Engineer: The target is the gamma subunit of sarcosine oxidase from Gammaproteobacteria, and the binder is a nanobody, numbered sequentially along its chain.

Target sequence: MDNIPELTSACYARQPVDGPHSLRELPLEGKLNLRGNIADTEFTSAVDEVLGTKLPAAAHTSTEGASGRMVWLGPDEWQFCCDIDSADSLFQALRDRLGPVHSAVTEVSDYYTVLRLTGPDAEAILRRGCPLDLHPDKFTAGTITQTRFGHASILLQKNTDGESWEIQVRWTYAEYLWDYLVSAMKAVESS

Starting nanobody: QVQLVESGGGLVQAGGSLRLSCAVSGRVHGGYGMGWFRQAPGKEREFVATIRLRSGKLLYADSVKGRFTISRDTAKNMVFLQMNSLKIEDTALYYCAVVEPTPGTTYYRPEDVDYWGQGTQVTVSS

Computed backbone of the complex, before any changes:
Amino acid sequence: MDNIPELTSACYARQPVDGPHSLRELPLEGKLNLRGNIADTEFTSAVDEVLGTKLPAAAHTSTEGASGRMVWLGPDEWQFCCDIDSADSLFQALRDRLGPVHSAVTEVSDYYTVLRLTGPDAEAILRRGCPLDLHPDKFTAGTITQTRFGHASILLQKNTDGESWEIQVRWTYAEYLWDYLVSAMKAVESS
Amino acid sequence: QVQLVESGGGLVQAGGSLRLSCAVSGRVHGGYGMGWFRQAPGKEREFVATIRLRSGKLLYADSVKGRFTISRDTAKNMVFLQMNSLKIEDTALYYCAVVEPTPGTTYYRPEDVDYWGQGTQVTVSS
Repeated sequence: MDNIPELTSACYARQPVDGPHSLRELPLEGKLNLRGNIADTEFTSAVDEVLGTKLPAAAHTSTEGASGRMVWLGPDEWQFCCDIDSADSLFQALRDRLGPVHSAVTEVSDYYTVLRLTGPDAEAILRRGCPLDLHPDKFTAGTITQTRFGHASILLQKNTDGESWEIQVRWTYAEYLWDYLVSAMKAVESS
Repeated sequence: QVQLVESGGGLVQAGGSLRLSCAVSGRVHGGYGMGWFRQAPGKEREFVATIRLRSGKLLYADSVKGRFTISRDTAKNMVFLQMNSLKIEDTALYYCAVVEPTPGTTYYRPEDVDYWGQGTQVTVSS
């Protein structure tokens, strides 16, 4: 008996890596992409009412709320993260409540996966493929930004614990990202 | 290499039911959707139903909503289409398909299909 397809994972047949550093794919999370004008009170009130979560105005931050968390992606763009079982109902409720308000809402849960990288040299591992200055003075705990790892576009977050990182990527690049990170982990651990 | 094998087609009277099965061999990435298209004589292939393999989210063509139900059995690596209240207009060659999802999709086009089955014929008579 070999190869039964893994129907719930974007990183097909990859097992969690444990050791000085660890890498694992996180469980599927509900995700909505929101676009709108932060100065438009009809938009912001609808979002707060339906999602129970305020839109962060400050770049590279997030807010927590009753139904999930809201991540800043740009001046007019956010990602709302929630329990996967709530994503469709929250999407429909928000679409209905927004109505003619100038905005866009897209349910994007299946299009991304998230990898968690943990370990004392995680920054060095990330630097092998990421062009950003990841020095702790510039990339503090809780910072979230869009960037690249090799050829993959990613949303990179340094968790609030200051010790672990979450890397969101399109499902089509998940295996590429995984393999590159594993290679980077090996390189850092052997030096 | 992914292979899709359909079964369950046949002749059925209008108002009747059929259940189509699609056996999946090979590796299907969890980011894909799977489902069914159909092609009536002289027409283009059209979307019928899909299930997202990771989330389980379902999509149906308007013409089949309420009558058709897509489901899967992950242990057996199979996808099913339960077709109830069949109409003469449902007569077609039914194809199992693996589709690449895009954000905001409310239907799929044949161009979104990465792998096709051979098809199974469903004929609805009056």

Where does the nanobody sit?

Analyst: Its three binding loops, CDR1 to CDR3, meet a surface that includes the target's loop residues Tyr12, Asp110 and Tyr111 and its helical residues Trp171 and Glu175. Every structure and change in binding here is computed, not measured.

Engineer: The first candidate is Arg54Asn in CDR2. The arginine forms a salt bridge with target Glu25, hydrogen bonds to the target backbone at Thr8 and Tyr112, and rests against Thr8 and Leu28. Is the substitution beneficial, detrimental or neutral?

Analyst: Beneficial, by prediction, so it is carried forward. The pose shifts, and Asn54 hydrogen bonds to the backbone of target Asp110 and lies against Trp171. Binder Arg52 also reaches that backbone, and binder Arg27 pairs with target Glu175, though some earlier contacts go. The shorter side chain may let CDR2 settle differently around Asp110.

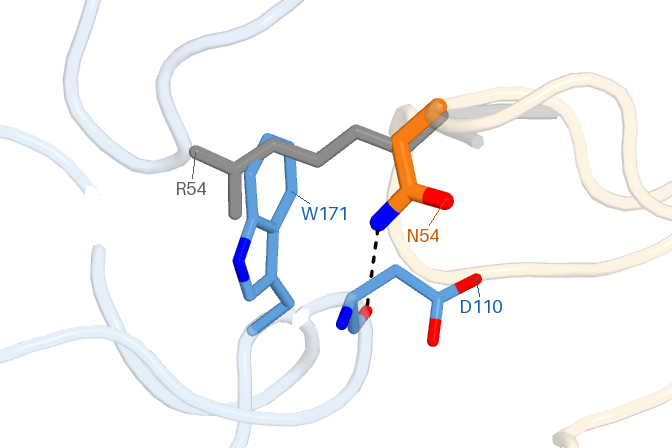
Arg54Asn near target Asp110 and Trp171, with the old binder overlaid on the new pose, the old side chain gray, the new one orange and target residues blue. Only one of the repeated predictions is pictured each time, with dashes for its possible hydrogen bonds; the text goes by what most predictions agree on, which may be fewer bonds.

Engineer: In CDR1, Tyr32 now leans on target Thr172. Is Tyr32Gln a favourable change?

Analyst: No, it is predicted to be strongly unfavourable. No reliable pose emerges, so new contacts cannot be described. A flexible amide probably cannot replace the ring's broad packing surface.

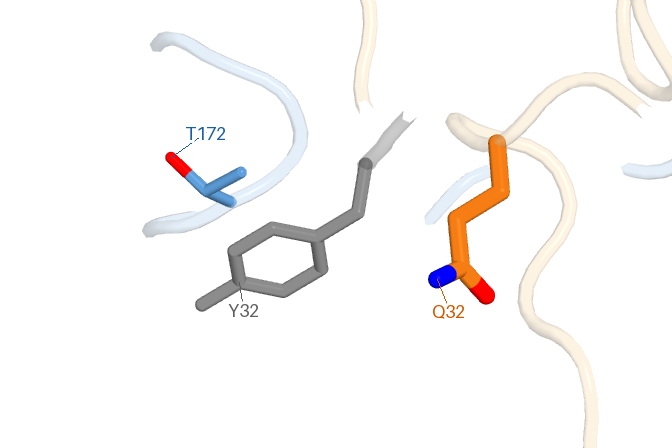
Tyr32Gln beside target Thr172.

Engineer: Arg52 in CDR2 engages both the charge and the backbone of target Asp110, and also hydrogen bonds to and rests against Tyr111. Would you keep Arg52Gly or drop it?

Analyst: Drop it; predicted binding suffers badly, and the binder's placement becomes uncertain. Glycine has no side chain to make those contacts and may also loosen the loop.

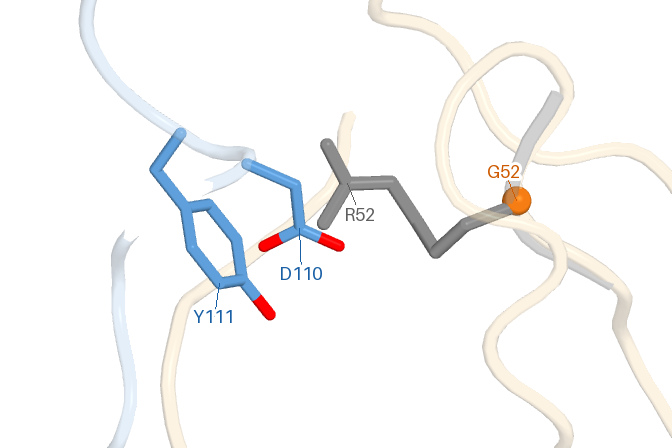
Arg52Gly overlaid on the earlier pose, with target Asp110 and Tyr111.

Engineer: Binder Asn54 touches target Trp171 and bonds to the backbone of Asp110. Does Asn54Asp give the target a stronger partner than the best design so far?

Analyst: No, a far weaker one is expected, with no dependable pose. Aspartate is similar in size, but it lacks the amide's hydrogen bond donor, and its charge would plausibly repel target Asp110.

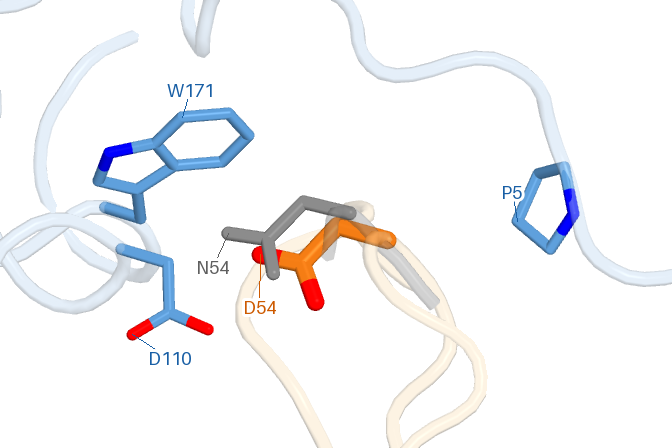
Asn54Asp among target Pro5, Asp110 and Trp171.

Engineer: Glu100 in CDR3 makes a salt bridge to target Arg170 and a hydrogen bond to Thr172. Does Glu100Leu leave binding unchanged?

Analyst: No, computed binding falls steeply, and the complex has no trustworthy arrangement. Leucine can make neither polar interaction, which likely accounts for the loss.

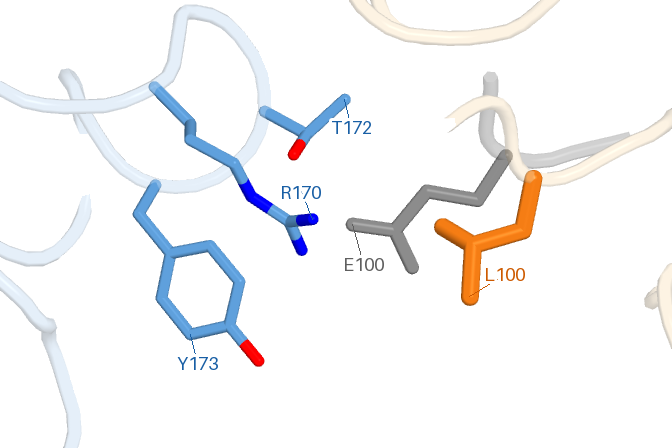
Glu100Leu overlaid on the earlier pose, with target Arg170, Thr172 and Tyr173.

Engineer: Gly104 in CDR3 only grazes target Thr106 and Tyr111. Which label fits Gly104Thr: beneficial, detrimental or neutral?

Analyst: Detrimental, and severely so in the prediction, which cannot place the binder with confidence. A branched side chain may not fit here, or the loop may need backbone angles that glycine adopts most easily.

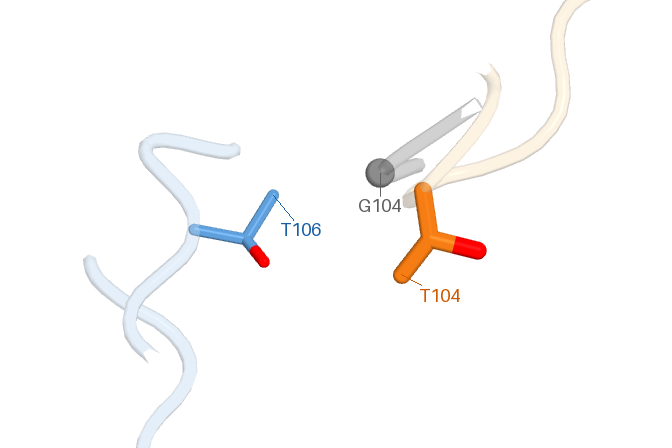
Gly104Thr overlaid on the earlier pose, with target Thr106.

Engineer: Thr102, in the same loop, brushes target Tyr111. Is Thr102Ile favourable for binding?

Analyst: Yes, it is predicted to be favourable, and it joins Asn54 in the best design so far. Isoleucine touches Tyr111 just as lightly, so the contacts do not explain the gain.

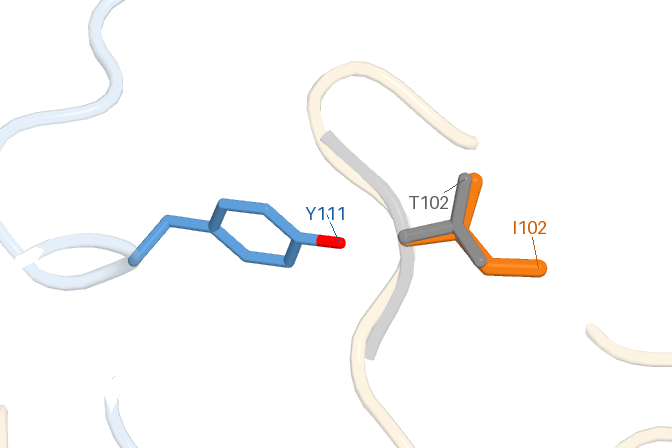
Thr102Ile beside target Tyr111.

Engineer: Lys57 in CDR2 forms salt bridges with target Glu107 and Asp110, lying against the latter. Keep Lys57Arg or drop it?

Analyst: Either way; modelled binding hardly moves, so Lys57 stays. Arginine pairs only with Asp110, which suggests that retaining a positive charge by this acidic patch may be enough.

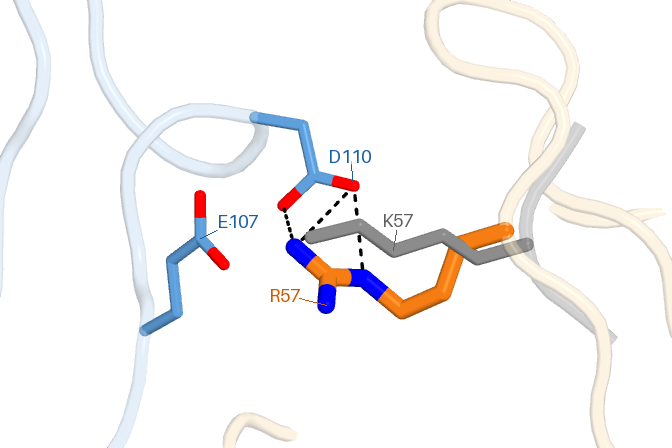
Lys57Arg with target Glu107 and Asp110.

Engineer: Gly31 in CDR1 makes faint contact with target Trp171 and Thr172. Does Gly31Ala make a stronger partner?

Analyst: No, a much weaker one by prediction, without a credible pose. Even one methyl group may crowd the target's helix or alter the loop's shape.

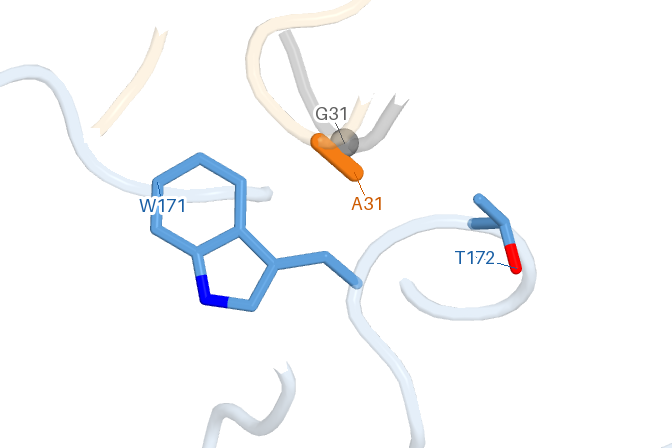
Gly31Ala near target Trp171 and Thr172.

Engineer: Binder Arg52 still holds target Asp110 through a salt bridge and a bond to its backbone. Is binding unchanged with Arg52His?

Analyst: No, expected binding drops sharply, and the pose is unresolved. Histidine is shorter and mostly uncharged. Together with the glycine result, this points to a need for arginine's reach and charge.

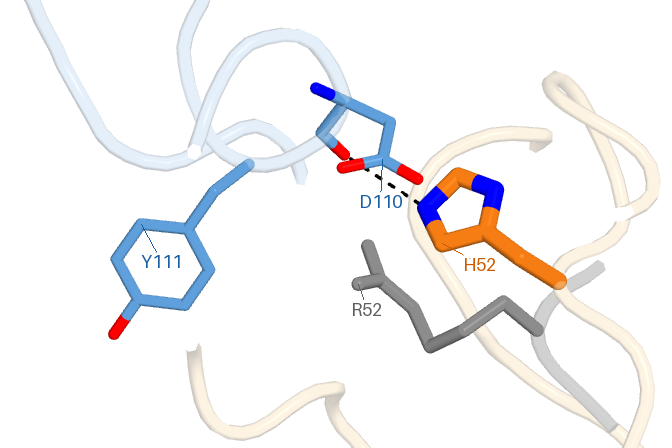
Arg52His with target Asp110 and Tyr111.

Engineer: Tyr32Ser removes the binder ring that rests on target Thr172. Beneficial, detrimental or neutral?

Analyst: Detrimental, as modelled. Serine finds no lasting target contact, and binder His29 loses its hold on target Ala10 and Trp171. The tyrosine may therefore help position the rest of CDR1.

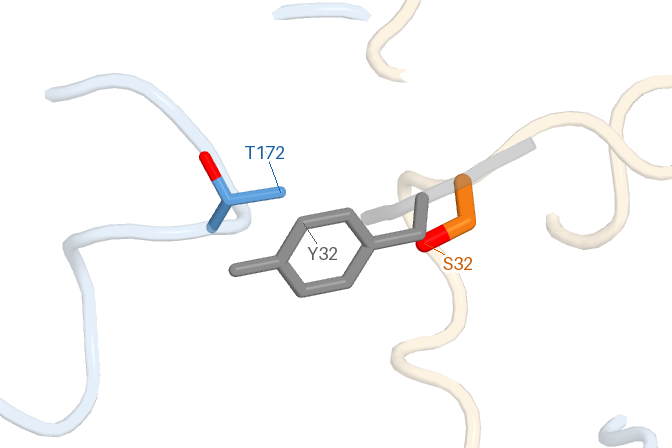
Tyr32Ser beside target Thr172.

Engineer: Tyr32Thr replaces that same ring against target Thr172 with a branched side chain. Is that favourable?

Analyst: No, the prediction is unfavourable. Threonine only skims Thr172, and binder His29 loses the same contacts, although binder Thr74 picks up target Ile4. All three replacements fit the idea that this position needs the ring's bulk.

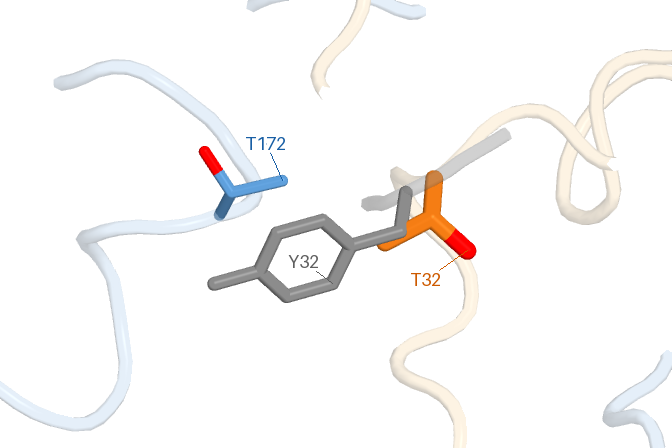
Tyr32Thr beside target Thr172.

Engineer: Glu100Ile replaces the binder glutamate that pairs with target Arg170 and both bonds to and rests on Thr172. Would you keep this candidate?

Analyst: Drop it; computed binding suffers. The binder takes a different pose, with Ile100 against target Pro27. As with leucine, a hydrophobic side chain seems unable to compensate for the lost polar contacts.

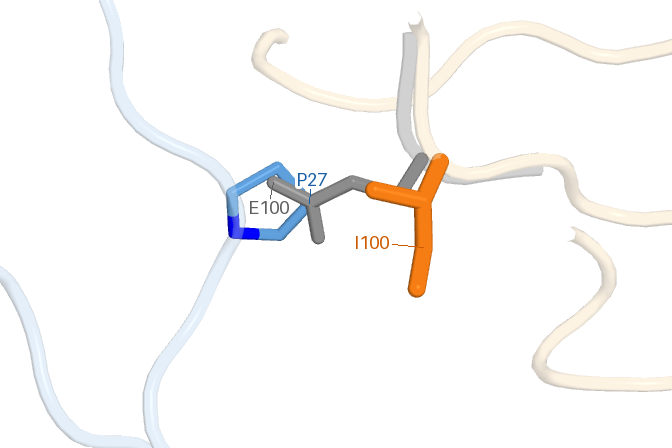
Glu100Ile with target Pro27, the old binder overlaid on the new pose.

Engineer: Gly30 in CDR1 lightly touches target Leu7 and Trp171. Does Gly30Leu give a stronger partner than the best design so far?

Analyst: Yes, a stronger one is predicted, and Leu30 is carried forward. The pose shifts, and Leu30 lies against target Tyr12 while its backbone hydrogen bonds to it. Binder Arg27 and His29 gain contacts with Tyr12 too. The benefit probably comes from CDR1 gathering around that aromatic ring.

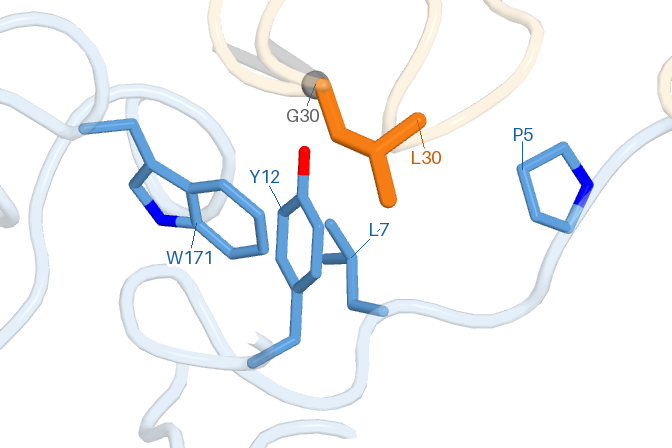
Gly30Leu among target Pro5, Leu7, Tyr12 and Trp171.

Engineer: Val28 in CDR1 just reaches target Tyr12. Does Val28Glu leave binding as it is?

Analyst: No, predicted binding goes far down. Glu28 makes no stable target contact. Binder Arg27 and His29 stop packing against Tyr12, and Arg27 loses its salt bridge to target Glu175, though His29 now meets target Thr172. The added negative charge may disturb neighbouring Arg27 and the loop's arrangement.

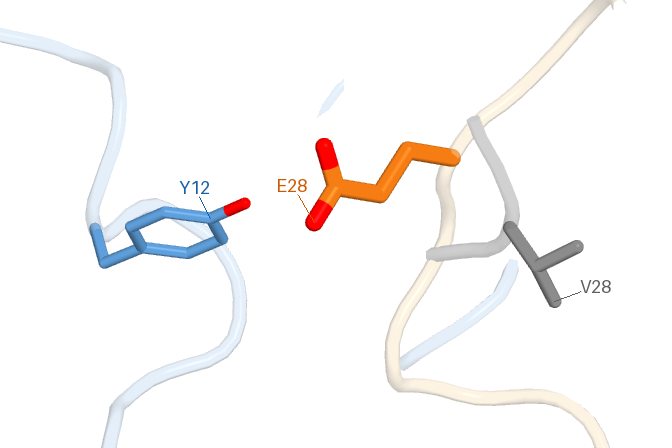
Val28Glu beside target Tyr12.

Engineer: Which design is best overall?

Analyst: The one carrying Gly30Leu, Arg54Asn and Thr102Ile. Its predicted binding is far better than the starting design's, and its interface is modelled with confidence.

Final nanobody: QVQLVESGGGLVQAGGSLRLSCAVSGRVHLGYGMGWFRQAPGKEREFVATIRLNSGKLLYADSVKGRFTISRDTAKNMVFLQMNSLKIEDTALYYCAVVEPIPGTTYYRPEDVDYWGQGTQVTVSS

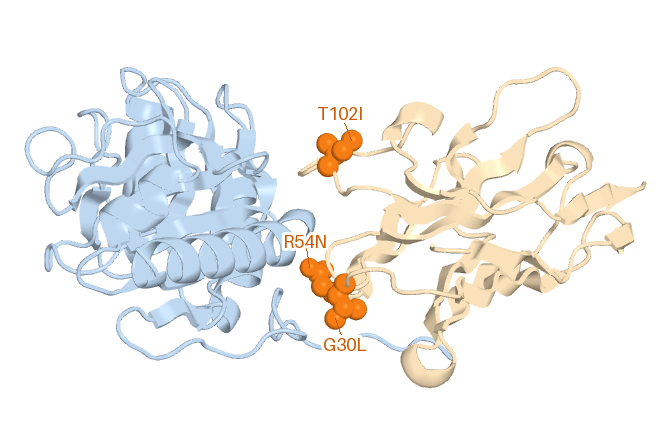
The whole final complex, with the target pale blue, the binder pale orange and side chains that differ from the start as orange spheres.

Engineer: What does this target want from a binder?

Analyst: The predictions favour positive charges and hydrogen bond donors in CDR2, facing target Asp110. Binder Arg52 supplies a long, charged side chain, Asn54 a short neutral amide and Ser55 a hydroxyl, while position 57 accepts lysine or arginine. In CDR1 they favour leucine at 30, joining Arg27 and His29 around target Tyr12, and the ring of Tyr32 against target Thr172.

In CDR3 they favour acidic Glu100 opposite target Arg170, and isoleucine over threonine at 102 for reasons that remain unclear. Binder Pro101 and Pro103 rest against target Tyr111, and the framework touches the target's first three residues, though no candidate tests those contacts directly.

The predictions argue against negative charge at binder positions 28 and 54, hydrophobic replacements for Glu100, and smaller residues in place of Tyr32 or Arg52. They also favour leaving Gly31 and Gly104 alone, since light contact with the target does not mean that a position tolerates a larger side chain.